Side-chain variants of a minibinder against a Paenibacillus phage tail assembly chaperone

The target is the phage tail assembly chaperone protein (E, or 41 or 14) from Paenibacillus.

Target sequence: MSDVVARTENLEEIQTAGTAIKLSRAITWEDTEYKELTLDFDGLSGDDIMAIESDFMDFIAGQKNVFVKYKTEHPGYHAVVAAKASGVNPLMLKKLTARDFLKVTGAAKDFLNGLV

Starting binder sequence: SDDIYEILSAMSKEELEELLDYVEEHKNDDELFANEEVKEAAIDFLKMYLDAFAQFMGEPNYSEDEKKEFIDENQEELVDSFIEYIKKVLQ

In silico complex, binder last:
């Protein structure tokens, strides 16, 4: 008997705690299978943001890259932000299909640009 | 080309505004790539985007076949990224 309930309202509220992106294929990273990524940008702390900035700056310190002038348009910055928002290693994002990669990093780009 | 920022920065503000208007107007139709200069700039940006990510992560760059497939399957999302980049250059 699976009816029920006004619990539907509670489940919907829980499911709005981040943006869920269903993956077009499951991936496995360090023995964990992922069928979706939940990107919770509102859950990022100031420490998370500072870690993202520090790691990105250290990585690009010796590189010439046109995108560095517009950090929020750099795909590596998008990837680190998205990984932090979903609690995964950014290298895991290389296992995504091209479409899923763009959707995941695109969500980070939209967040950084302030889109609603 | 390996430096889309230099290409876009060499364009006048007026040229960039015309490019932006053209790409926005045509982003969802086959005619977007009918203009060879727009096609070339968009493809160069998309390849640089993918290479910049691979380079940032310390990985080998995507092959040309992988980039081509990526672009063909995801044109709309990638063109949206190009539009935002042009807007940043215009600021």
């Amino acid at each position: 008997m699976s009816d029920v309930v006004a619990r539907t309202e509670n489940l919907e509220e829980i499911q709005t705690a981040g943006t869920a992106i269903k993956l077009s294929r499951a991936i496995t990273w360090e023995d964990t299978e992922y069928k979706e990524l939940t990107l919770d940008f509102d859950g990022l702390s100031g420490d998370d943001i500072m870690a993202i900035e520090s790691d990105f700056m250290d990585f690009i310190a010796g590189q010439k890259n046109v995108f560095v002038k517009y950090k929020t348009e750099h795909p590596g910055y998008h990837a680190v932000v998205a990984a932090k928002a979903s609690g995964v290693n950014p290298l895991m994002l290389k296992k995504l299909t091209a479409r899923d990669f763009l959707k995941v990093t695109g969500a980070a780009k939209d967040f950084l640009n302030g889109l609603v | 080309s390996d430096d889309i920022y230099e290409i876009l920065s060499a364009m006048s503000k007026e040229e960039l505004e015309e490019l932006l208007d053209y790409v926005e107007e045509h982003k969802n139709d086959d005619e977007l790539f009918a203009n060879e200069e727009v096609k070339e700039a968009a493809i160069d940006f998309l390849k640089m985007y993918l290479d910049a990510f691979a380079q940032f992560m310390g990985e080998p760059n995507y092959s040309e076949d992988e980039k081509k497939e990526f672009i063909d399957e995801n044109q709309e999302e990638l063109v949206d990224s190009f539009i935002e980049y042009i807007k940043k250059v215009l600021q």

All structures and effects on binding described here are computed rather than measured.

For the binder carrying phenylalanine 53 to tyrosine, predicted association is disfavored relative to the starting design, which remains the parent. In helix 4, Phe53 lies against the target's Pro75, Ala79, Lys94 and Phe101. The variant cannot be placed reliably, but a hydroxyl is plausibly costly to bury in such nonpolar surroundings.

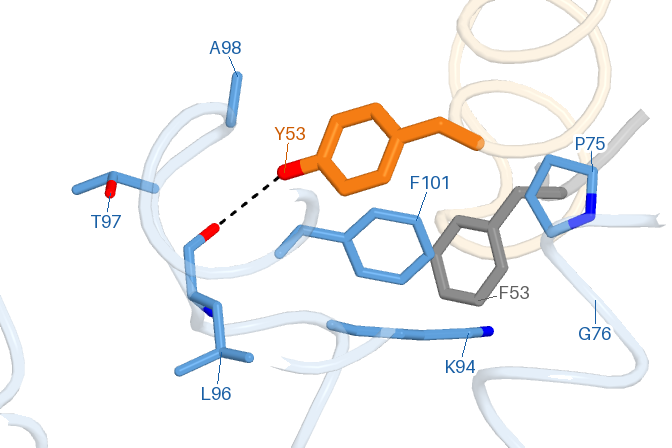
Phenylalanine 53 (gray) to tyrosine (orange), with target residues including Pro75, Lys94 and Phe101 in blue. Here and below, any dashes link polar atoms that lie close in one sampled model; only those that persist from model to model count as bonds in the text.

With phenylalanine 45 to isoleucine and phenylalanine 56 to isoleucine, the binder's hold is expected to loosen. Both sit in helix 4, where Phe45 meets target Phe67 and binder Phe56 meets the target's Phe56, Phe59, His74, Gly76 and Val80. No dependable pose emerges. Isoleucine may cover these surfaces less well than a ring, though the two effects cannot be separated.

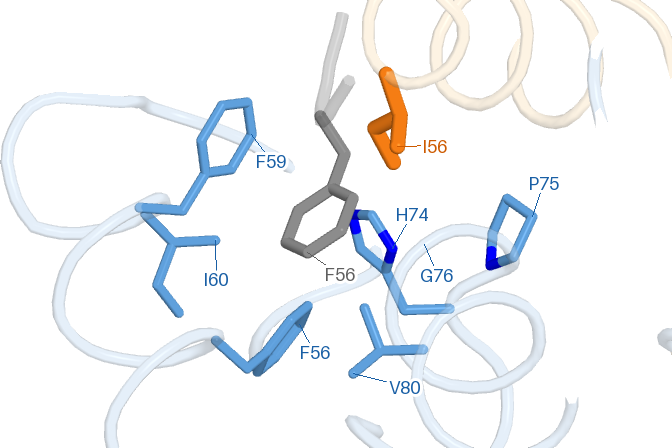
Phenylalanine 56 to isoleucine, overlaid on the parent's pose, with target Phe56, Phe59 and His74.

The phenylalanine 56 to glycine variant performs worse than the parent in the predictions. Its position on the target is uncertain, but glycine removes the whole aromatic side chain and favors helices poorly, so both packing and helix 4 may suffer.

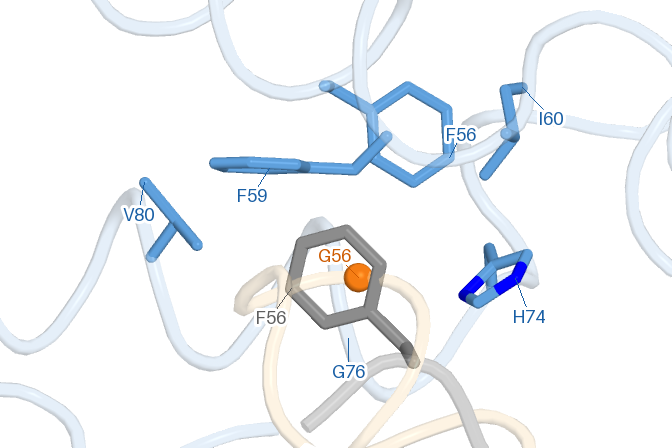
Phenylalanine 56 to glycine, with target Phe56, Phe59, His74 and Val80.

The predicted consequence of leucine 78 to tyrosine is weakened binding. Leu78, in helix 5, rests on target Leu102. Although the variant yields no trustworthy complex, a larger, more polar ring probably fits this aliphatic contact poorly.

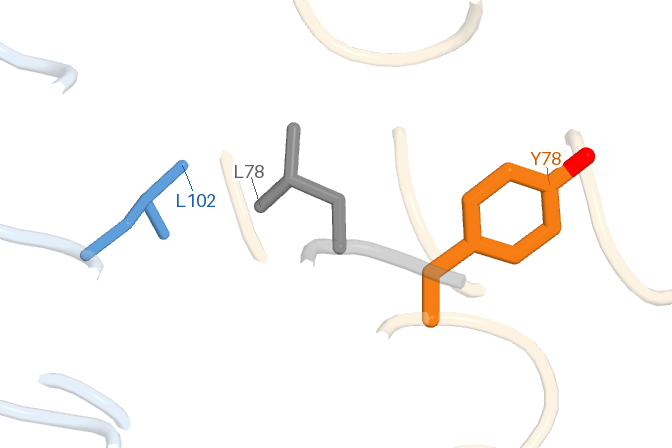
Leucine 78 to tyrosine, with target Leu102.

For the binder carrying phenylalanine 70 to methionine and glutamate 84 to serine, both in helix 5, modelled association is strongly favored, and this variant becomes the parent. Phe70 lies against the target's Ala98, Phe101 and Leu102, whereas Met70 has no lasting contact. Glu84 only grazes the target's Glu73, Lys109 and Asn113, whereas Ser84 hydrogen-bonds to Glu73 and Asn113 and leans on Lys109. Serine may relieve repulsion between two carboxylates, but the whole pose also shifts, with binder Gln55 gaining a hydrogen bond to the backbone of target Lys64 and binder Tyr49 losing one to target His78. This comparison alone credits neither mutation.

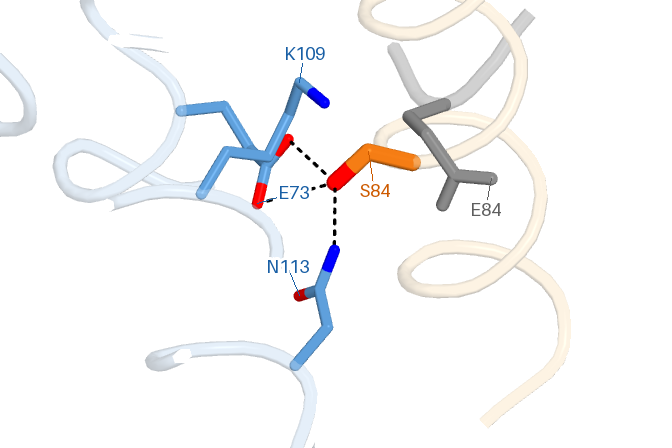
Glutamate 84 to serine, with target Glu73, Lys109 and Asn113.

With aspartate 72 to alanine, the hold is predicted to tighten, and the mutation is carried forward. Neither residue steadily touches the target, so local contacts do not explain the gain. Alanine may stabilize helix 5, and elsewhere binder Asp2 acquires hydrogen bonds to the backbone of target Val68 and Lys69.

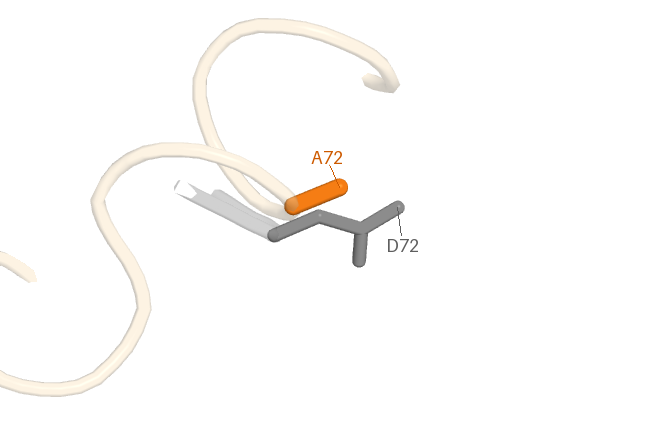
Aspartate 72 to alanine, with no target residue near enough to be drawn.

The phenylalanine 53 to methionine variant is computed to perform better than the parent and replaces it. In the parent's pose, Phe53 reaches only target Phe101, while Met53 also reaches Pro75, Ala98 and Leu102. A flexible nonpolar chain seems to follow this surface better than a rigid ring. The hydrogen bond from binder Tyr49 to target His78 also returns.

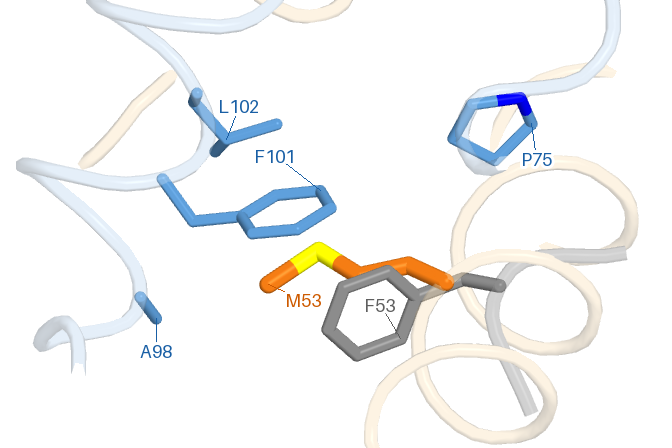
Phenylalanine 53 to methionine, with target Pro75, Ala98, Phe101 and Leu102.

The predicted consequence of methionine 53 to phenylalanine together with valine 89 to lysine is greatly weakened binding. Phe53 keeps target Ala98 and Phe101 but gives up Pro75 and Leu102, and Lys89, late in helix 5, loses valine's faint contact with target Tyr70. The reversion probably contributes, given the preceding variant, while lysine's share is unknown.

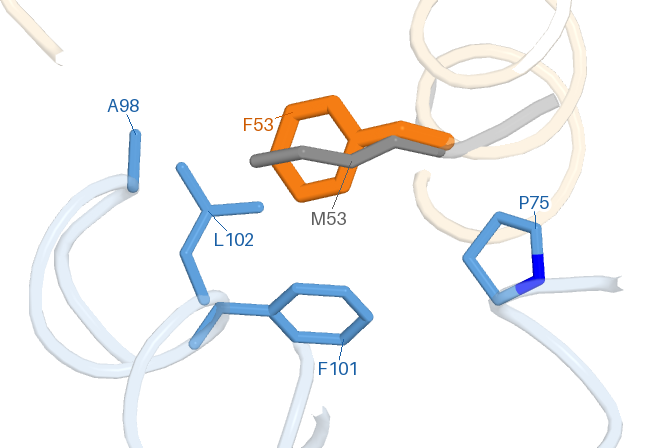
Methionine 53 to phenylalanine, with target Pro75, Ala98, Phe101 and Leu102.

For the binder carrying serine 81 to asparagine and valine 89 to tyrosine, computed association is disfavored relative to the parent. Asn81 keeps serine's contact with target Lys109, and Tyr89 meets target Tyr70 more fully than valine does, so neither site explains the decline. The cost may lie in helix 4, where Gln55 parts from the target's Phe59, Lys64 and His74.

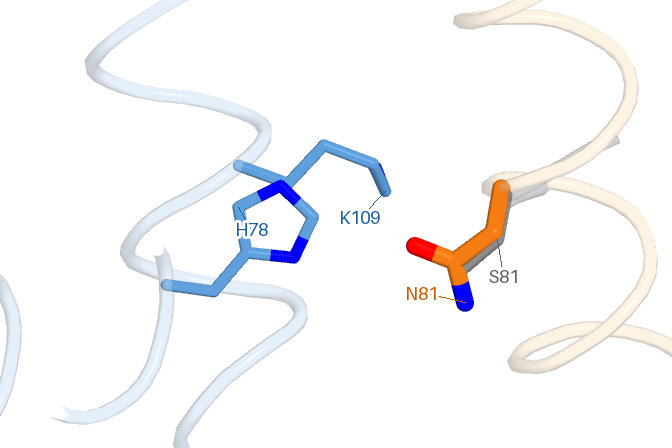
Serine 81 to asparagine, with target His78 and Lys109.

With serine 84 to glutamate, the hold is expected to loosen. Glu84 still hydrogen-bonds to target Asn113 but loses Glu73 and Lys109, and binder Gln55 again sheds contacts. This reversion isolates position 84 and suggests that a small hydroxyl suits the neighborhood of the target's glutamate better than a second carboxylate does.

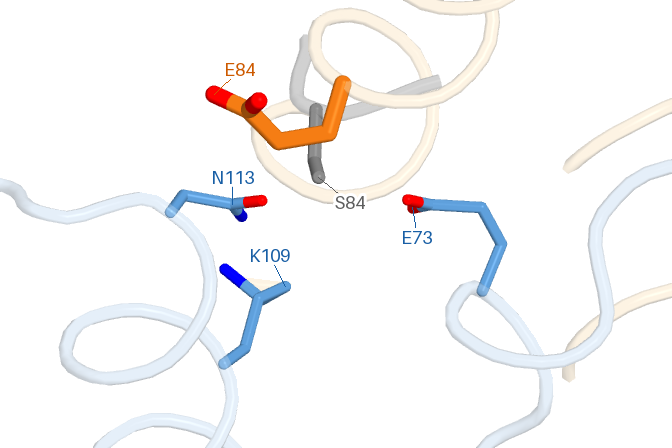
Serine 84 to glutamate, with target Glu73, Lys109 and Asn113.

The serine 81 to histidine variant is predicted to perform on par with the parent and is not retained. Both side chains lie against target Lys109, so there appears to be room for a ring. Binder Lys88 gains a hydrogen bond to target Asn113, while binder Glu77 leaves target Leu102.

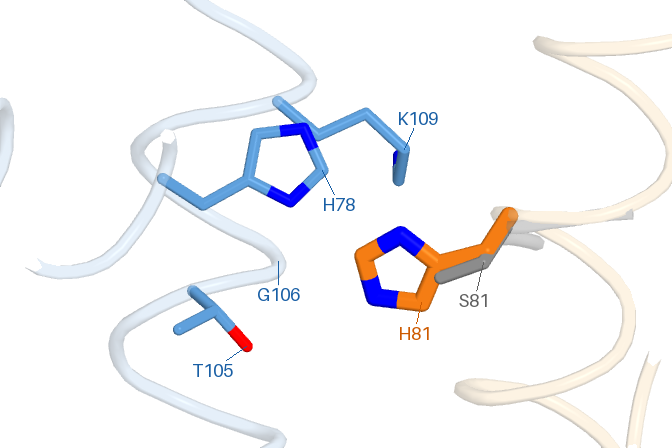
Serine 81 to histidine, with target His78, Thr105 and Lys109.

The modelled consequence of tyrosine 49 to methionine with lysine 88 to glutamate is much weaker binding. In helix 4, Met49 keeps target Pro75 and adds Val68, but loses tyrosine's contact with Phe67 and its hydrogen bond to His78. In helix 5, Glu88 puts a negative charge beside target Glu73, where lysine forms a salt bridge. Either change could be costly, and the binder's Phe45, Met48 and Ala52 also come away from target Phe67.

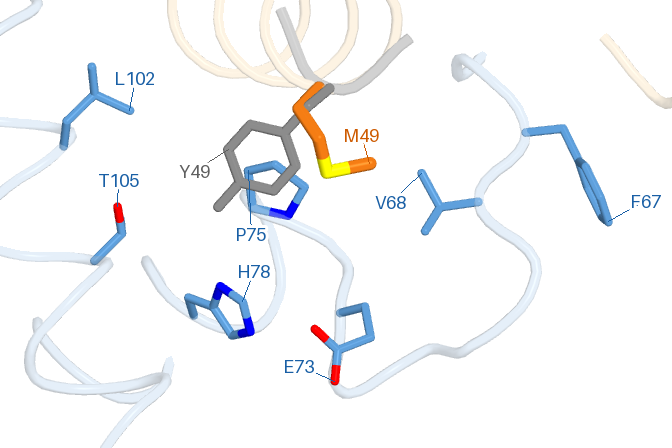
Tyrosine 49 to methionine, with target Phe67, Val68, Pro75 and His78.

For the binder carrying lysine 88 to valine, predicted association is disfavored. Valine still touches the target's Tyr70 and Glu73, but the salt bridge to Glu73 and a backbone hydrogen bond with Tyr70 disappear. Nonpolar contact alone apparently cannot replace these polar interactions.

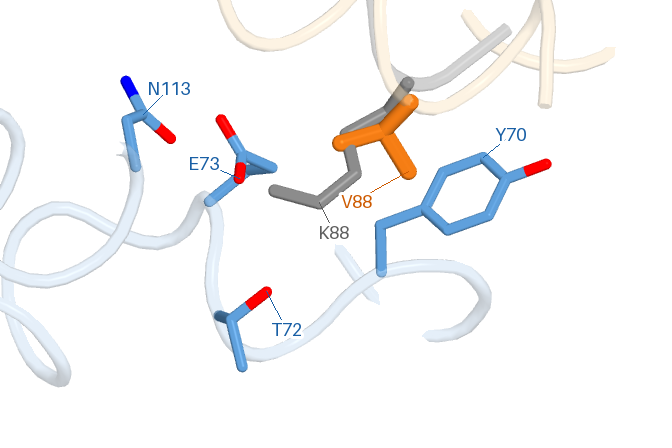
Lysine 88 to valine, with target Tyr70 and Glu73.

With glutamate 73 to proline in the binder, the hold is predicted to loosen. The parent's backbone hydrogen bond with target Arg99 gives way to a glancing contact. Proline lacks an amide hydrogen and may distort helix 5, consistent with binder Lys88 also losing its hydrogen bond with target Tyr70.

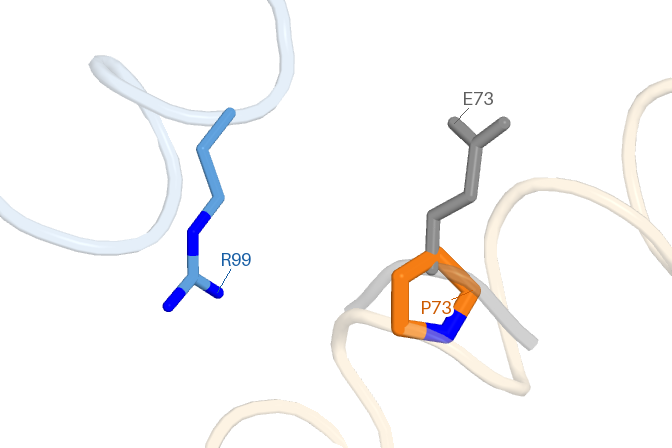
Binder glutamate 73 to proline, with target Arg99.

The leucine 78 to valine variant performs far worse than the parent in the predictions. Both residues touch target Leu102, so that contact alone does not account for so large a drop. Shorter, beta-branched valine may alter how the helices are seated, since the binder's Ala52 and Gln55 both lose target His74. As tyrosine also fares poorly here, leucine's particular shape seems to matter.

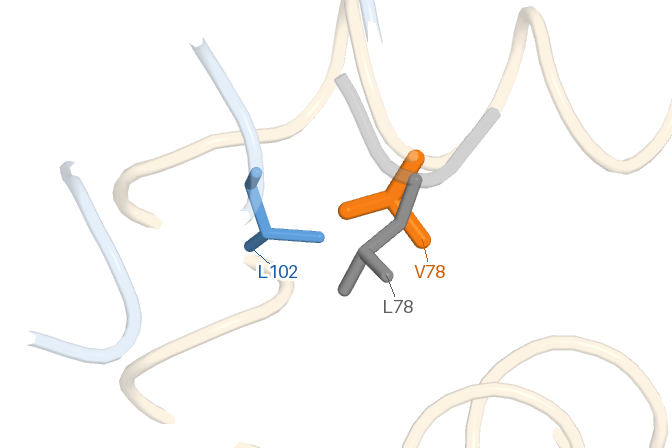
Leucine 78 to valine, with target Leu102.

The expected consequence of glutamate 77 to isoleucine is preserved binding, and the parent is kept. In helix 5, Ile77 retains target Leu102 and adds Lys103, while binder Gln55 loses its hydrogen bond to target His74. The extra nonpolar contact brings no evident net benefit.

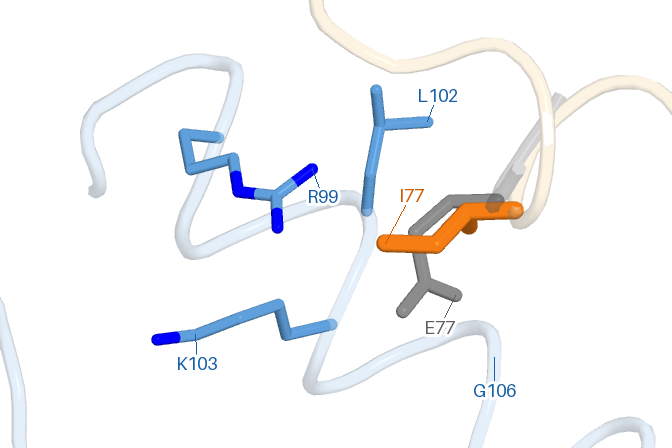
Glutamate 77 to isoleucine, with target Leu102 and Lys103.

For the binder carrying methionine 70 to arginine, computed association is disfavored relative to the parent. Both residues merely brush target Ala98, leaving the result unexplained by direct contact. A charge may be unwelcome near this nonpolar patch, and the binder's Ala52 and Gln55 lose contacts elsewhere.

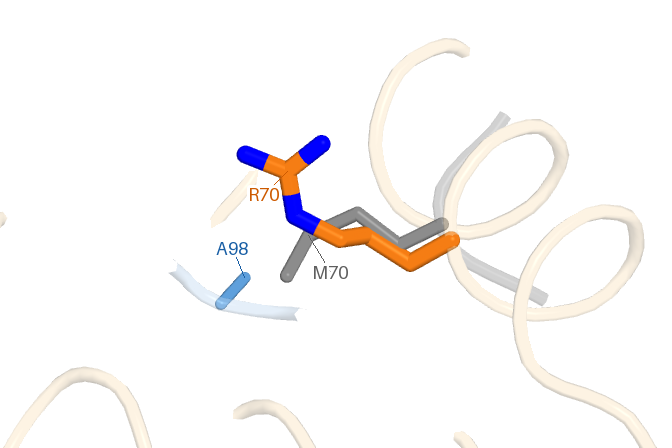
Methionine 70 to arginine, with target Ala98.

The best design overall combines phenylalanine 53 to methionine, phenylalanine 70 to methionine, aspartate 72 to alanine and glutamate 84 to serine. It is predicted to bind far better than the starting design, through a confidently modelled interface.

Final binder sequence: SDDIYEILSAMSKEELEELLDYVEEHKNDDELFANEEVKEAAIDFLKMYLDAMAQFMGEPNYSEDEKKEMIAENQEELVDSFISYIKKVLQ

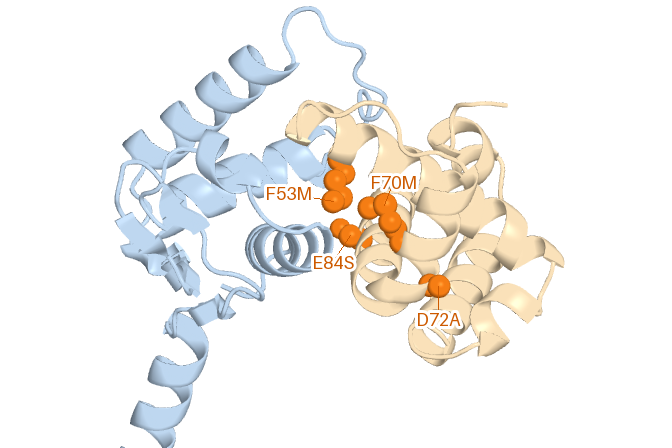
The final complex, with the target in pale blue, the binder in pale orange and the mutated side chains as orange spheres.

Against this target, the predictions favor a largely nonpolar helix 4. Binder Phe45 and Tyr49 cover target Phe67, with Tyr49 also hydrogen-bonding to His78. A flexible methionine at 53 spans the target's Pro75, Ala98, Phe101 and Leu102, and an aromatic ring at 56 meets target Phe59. Binder Gln55 loses contacts in many poorer variants, although its own contribution is untested. Along helix 5, the predictions favor alanine at 72, leucine at 78 against target Leu102, and both a small hydrogen-bond donor at 84 and a positive charge at 88 facing target Glu73. Isoleucine at 77 and histidine at 81 are tolerated. The predictions disfavor acidic side chains near target Glu73 and, in the binder, aromatic rings at 53, removal of the ring at 56, arginine at 70, proline at 73, and tyrosine or valine at 78.